# Designing a minibinder for a sugar phosphate isomerase/epimerase family protein

The target is a sugar phosphate isomerase/epimerase family protein from Brevibacillus borstelensis.

Target sequence: MSAKASYAISTYALFDQPLREAIQRLADGGWTSIEIMCEAGHRELLEWSAGELNDLRALGSEKGIVWSIHAPIDGCNPAAAGGLREQTSDAMKRCLEVAAFLDCTHVVMHAGEVEDRLDGAERERGVERVAQFIEPLLPHIGSSRTRLLLENVPPYPKVLGWTVSDLIAICKQVASPSVGIVYDIGHAL

Starting binder: MTLLEKAIEIIEKVLKEAKEQGVDVKFILNDGKGTDELVKDLAKAFKGTTIIFKINFKEIEER

Backbone model:
């Protein structure tokens, strides 16, 4: 059987277009697995009304589209001890609410930042803070099929989650079947 | 080592480590341009593991 959704496309491919236009062009192009990258202009998804989201649900039904969401990165740090923590939590709760509305398969998030990716104590504290950050988000998944997936990132100087072992540690501490890992092979090559 | 061989090594290591710890892992490969054969080979090598090939760049307009 030919798999129409053997590939997924991110709205990042049309990041210079308004979100609605980008989605329509991808749908018209035959893409049936679309990730919405909630960053820059496409972050507007998180402010859309129920009516606007219902337009996407209707489009998905018409064209057989499966949705997923990549959570915002800019201005967000799930590993933060303070500062950005409330802002990040609000964004993630909204991502999960939108994901439930669209029946998304998953929401992708990065683990965030610590001061030095090579400092073991910083990484251990970051792992703990991210797990504690995720725990109160789980009710916002509710009964939906949506999973929250942590993605590995390239080893930038301040990144948490450049190793799979740290992501595994977070998932073990949260201990929820709704939370897992999406491992980006390209970030490791 | 070829790109495919390196990718397989990475996937096998990650899958083994995650399974030993009881953590679910899905795999993605960003930028699916020109990787259909790699996708098929990876799918054969890792039966039961879902690999999502995600396109993040403007290759759809240049492909």

All structures and binding effects here are computed predictions, not laboratory measurements.

## The first helix and the binder's tail

Step 1. How do the binder mutations L3V, V14E, F27L and L29F compare with the reference, the best design so far?

Prediction: They probably underperform it by far. No reliable pose emerges. Binder V14 normally rests on target V164 and Y183, so burying a charge there may be costly, though any of the mutations could contribute.

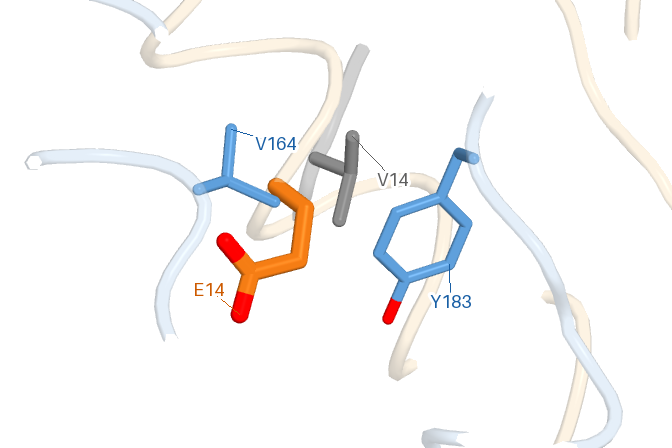
Binder V14E beside target V164 and Y183, with the old side chain gray, the new one orange and target residues blue. Throughout, dashed lines are the polar contacts of just the one model drawn; the text goes by what most predictions agree on, which may be fewer bonds.

Step 2. Would L3K, I55V and I60L make a better binder?

Prediction: No, a poorer one. Binder positions 3 and 60 let go of target L189, I9 and L26. The shorter V55 keeps target W31 but loses I9 and a backbone hydrogen bond to S10. Thinner hydrophobic packing is a plausible cause.

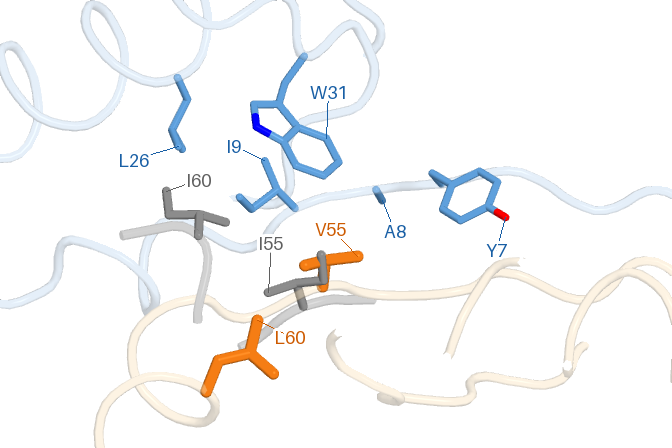
Binder I55V and I60L near target Y7, A8, I9, L26 and W31.

Step 3. Good or bad for binding: N30Y with I60M?

Prediction: Good, and both carry forward. At the end of the binder's first strand, Y30 trades a hydrogen bond to target D184 for one to E35, perhaps helped by tyrosine's longer reach. M60 keeps target L26 but drops I9. Neither can be credited alone.

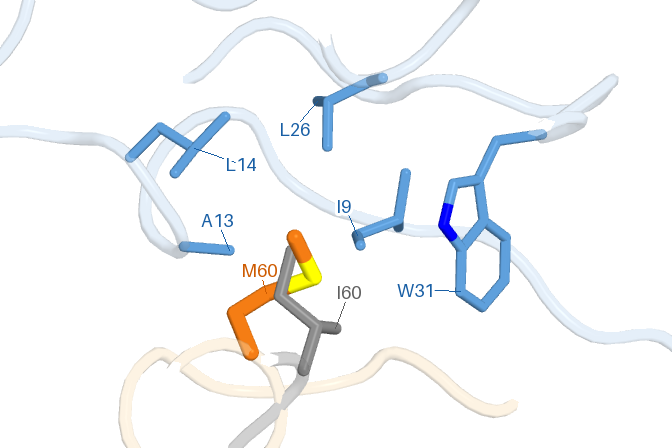
Binder I60M among target I9, A13, L14, L26 and W31.

## The first strand and its neighbors

Step 4. Do D24T and K26R disrupt association with the target?

Prediction: Yes, severely. Backbone pairing with target I181 and Y183 survives, but binder position 24 loses its packing and salt bridge with target R147, while position 26 stays positive and grows bulkier. The contacts do not settle which change matters.

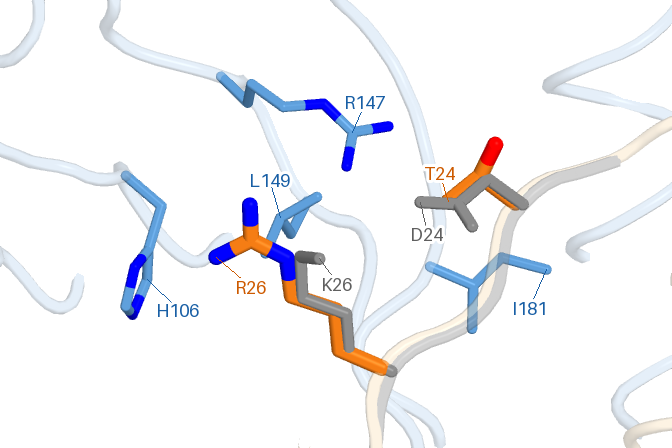
Binder K26R and D24T near target H106, R147, L149 and I181.

Step 5. With A7V and V25T, would the binder lose grip?

Prediction: Yes, its grip would loosen greatly. Binder V7 gains packing on target I185, but binder Y30 loses its bond to target E35. T25 still meets target I181, and its hydroxyl may suit that greasy neighbor poorly.

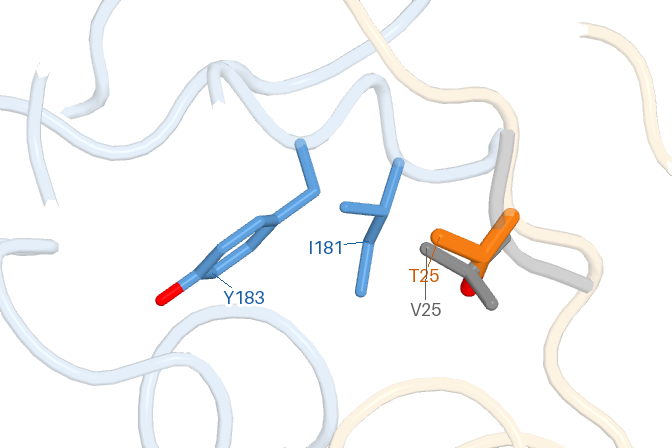
Binder V25T beside target I181 and Y183.

Step 6. How do V25I, K26L and I55P rate for binding?

Prediction: Harmful, most likely. Binder I25 adds target Y183, and L26 packs on target L149 and V182. Against that, P55 trades target W31 for I9 and, lacking an amide hydrogen, gives up the backbone bond to A8. Binder I10 also leaves target L189. These mixed changes identify no single culprit.

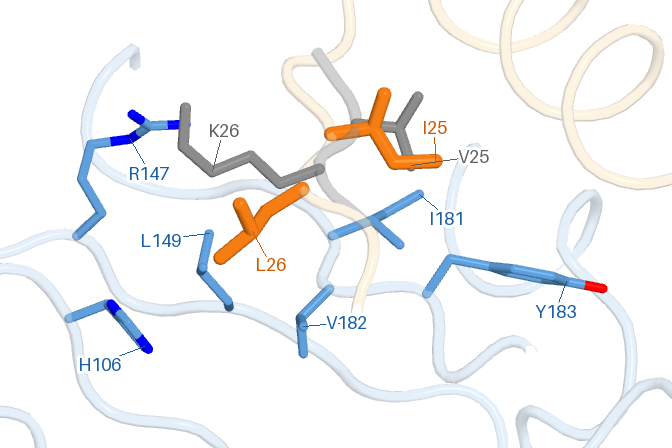
Binder K26L and V25I near target R147, L149, I181, V182 and Y183.

Step 7. How does V25A with K26V measure up to the reference?

Prediction: It probably falls far short. Binder V26 reaches target L149 and V182, but binder V14 loses target V164 and binder V23 loses target I181. Alanine at 25 may be too small to support the surrounding packing.

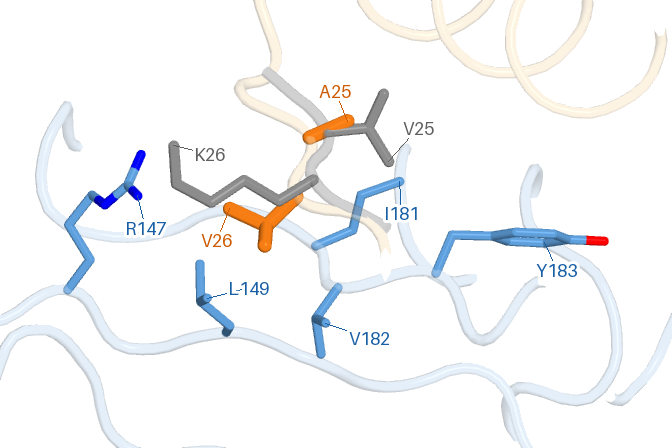
Binder K26V and V25A near target R147, L149, I181, V182 and Y183.

Step 8. Is the version with V14D, Y30R, I51L and I55V a better binder?

Prediction: No, a much poorer one, with no dependable pose. As in step 1, an acid replaces the binder valine facing target V164 and Y183. That is suggestive, but the other mutations cloud the picture.

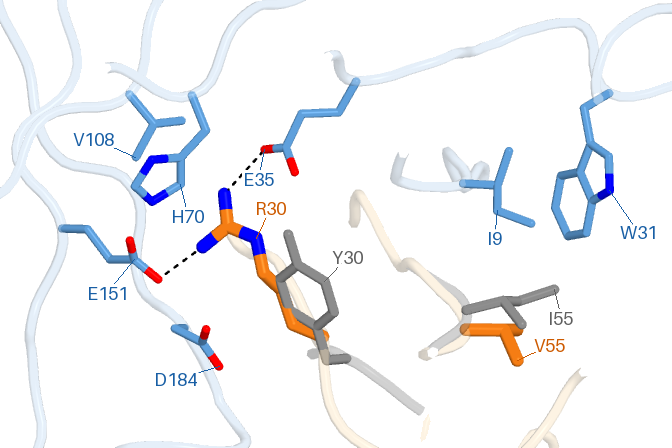
Binder Y30R and I55V with target I9, W31, E35, E151 and D184.

Step 9. Good or bad for binding: A7V, L29F and G32V?

Prediction: Bad. Binder V7 packs on target I185, the larger F29 spreads from I185 to G186 and L189, and V32 makes no lasting contact. Binder Y30 loses its bond to target E35, possibly because its bulkier neighbor shifts the strand.

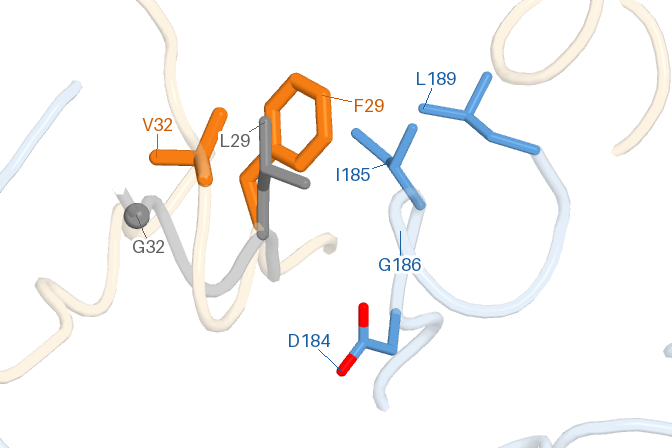
Binder L29F and G32V near target D184, I185, G186 and L189.

## Both strands, the loops and the helices

Step 10. Do E17Q and I55L disrupt association?

Prediction: No, they promote it and join the reference. In the loop after the binder's second strand, L55 keeps target W31 and the backbone bond to A8 while adding Y7, which binder V39 releases. Q17 only grazes target V164 and I168. Leucine's shape may fit the aromatic patch better, though its effect is not isolated.

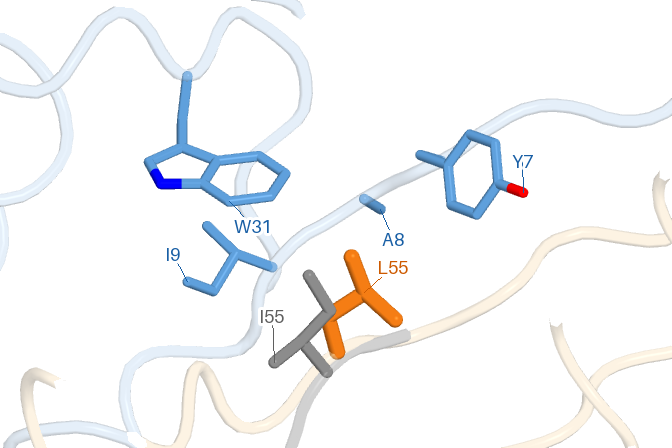
Binder I55L among target Y7, A8, I9 and W31.

Step 11. Would a variant with V14M, K26I and A43V lose grip?

Prediction: Yes, badly, and the complex cannot be placed with confidence. Methionine is uncharged, so if binder position 14 is responsible, size may matter there as well as polarity.

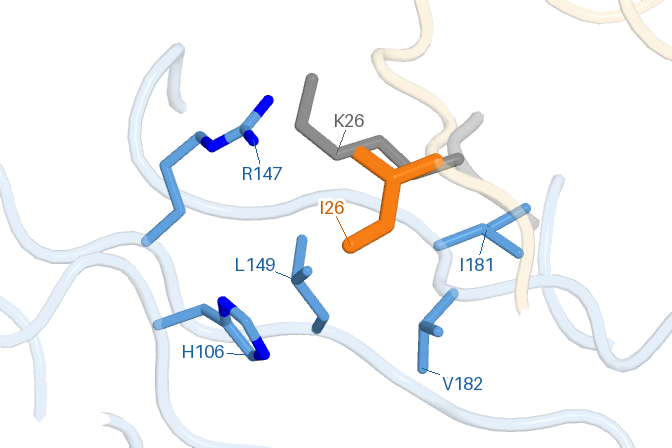
Binder K26I near target H106, R147, L149, I181 and V182.

Step 12. What rating do I11P, F27W, I28V and F46R earn?

Prediction: Very harmful, most likely, with no trustworthy pose. Proline could kink the binder helix where I11 meets target I185, and tryptophan could crowd the spot where binder F27 meets target Y183 and I185. Both explanations are conjecture.

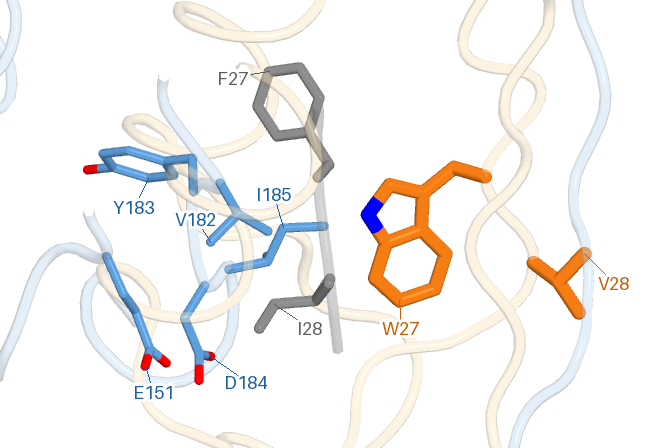
Binder I28V and F27W, overlaid on the earlier design's pose, near target V182, Y183, D184 and I185.

Step 13. How do Q17E, G32V, K47P and K54Y fare against the reference?

Prediction: They probably outperform it, and all are kept. Binder Y54 gives up a salt bridge with target E35 but packs on A8, I9 and E35, so a broad ring may serve as well as a charge or better. Binder E17 regains target I168, P47 meets target A3, and V39 returns to target Y7. V32 has no stable contact, and binder I51 loses a backbone bond to target S6. No mutation can take sole credit.

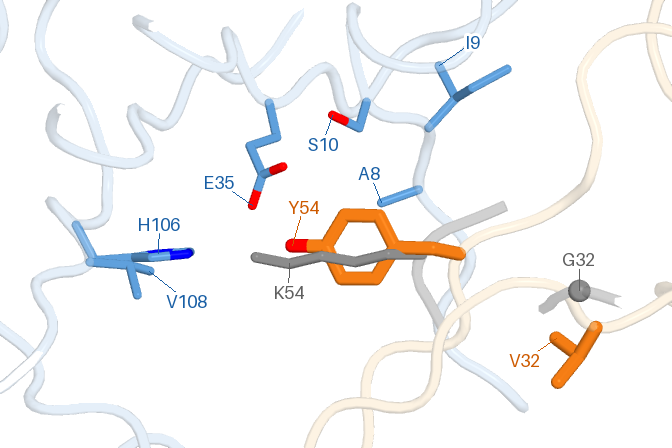
Binder K54Y and G32V near target A8, I9, S10 and E35.

Step 14. Do E17V, I28W, I51G and L55F give a better binder?

Prediction: No, a far poorer one. Binder V17 retains target I168, and W28 adds target V108 and E151. However, F55 loses target Y7, W31 and the bond to A8, G51 disengages, and binder F53 loses target A5 and S6. Large rings may displace the second strand, while glycine may loosen it.

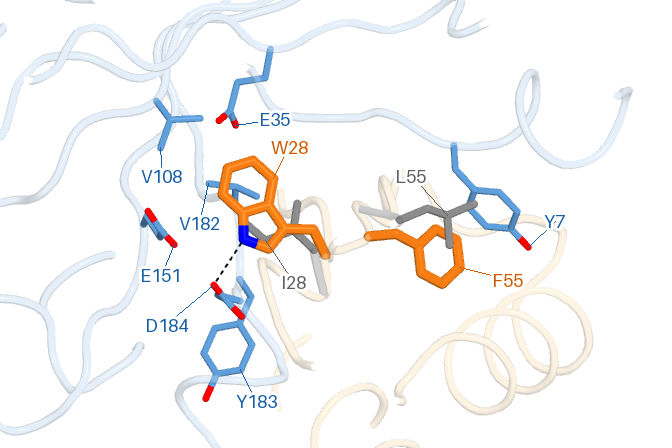
Binder I28W and L55F with target Y7, V108, E151, V182 and D184.

Step 15. Good or bad for binding: A7V, K26L and L55P?

Prediction: Good, and the trio enters the reference. Binder V7 packs on target I185. L26 removes a positive charge near target R147 and covers L149 and V182. P55 loses the backbone bond to target A8 but, unlike in step 6, holds Y7 and W31. Binder D36, F57 and M60 gain target Y7, W31 and K4, respectively, while binder F53 releases target A5 and S6. These same side chains appear in earlier losing variants, so context seems to matter.

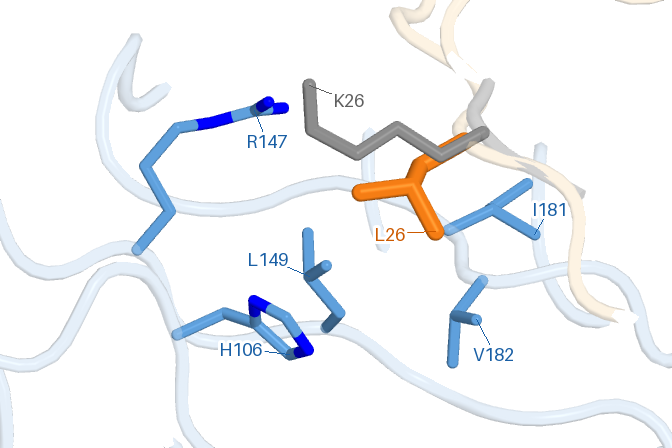
Binder K26L near target H106, R147, L149, I181 and V182.

Step 16. Do Q21N and D24K disrupt association?

Prediction: No, it is about the same, and the reference stands. Binder N21 keeps target I168 and the hydrogen bond to K172. K24 loses the salt bridge to target R147 but keeps its backbone bond to I181, and binder E17 gains a bond to target S165. The bridge looks dispensable here, so its loss alone may not explain step 4.

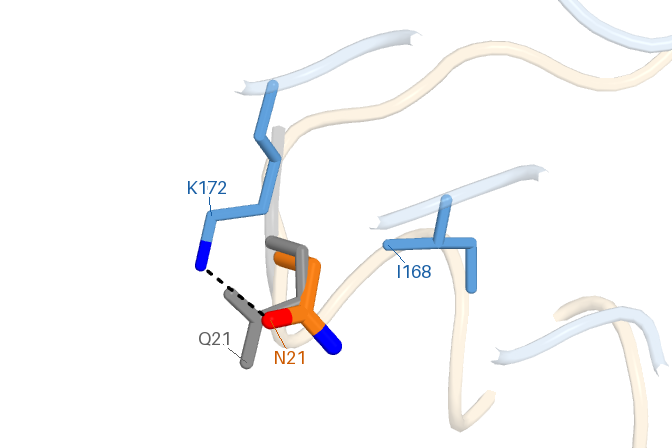
Binder Q21N beside target I168 and K172.

## The whole interface

The best design comes from step 15. It has a confidently modelled interface and is predicted to bind far better than the start.

Final binder: MTLLEKVIEIIEKVLKEAKEQGVDVLFILYDVKGTDELVKDLAKAFPGTTIIFYPNFKEMEER

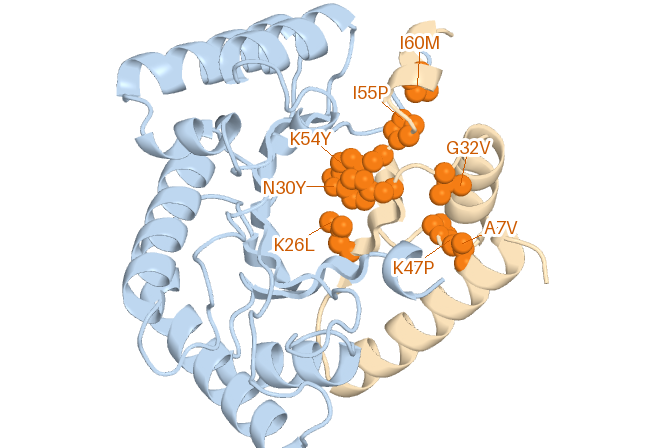
The final complex, with the target pale blue, the binder pale orange and side chains that differ from the start as orange spheres.

The predictions favor a binder whose positions 24, 26 and 28 pair through the backbone with target I181, Y183 and I185. Hydrophobic side chains surround that pairing: binder V7, I10, I11, V14, V25 and F27 cover target I181 through L189, and binder L26 meets target L149 and V182.

At the second patch, they favor binder F53 pairing with target A8, tyrosines at binder 30 and 54 beside target E35, and nonpolar residues at binder 55, 57 and 60 around target Y7 and W31. Binder positions 21 and 24 appear to tolerate some polar swaps.

The predictions argue against replacing the valines at binder 14 and 25, putting proline in the first helix, or adding large rings at 27, 28, 29 or 55. Each of these was tested alongside other mutations, so the warnings remain inferences.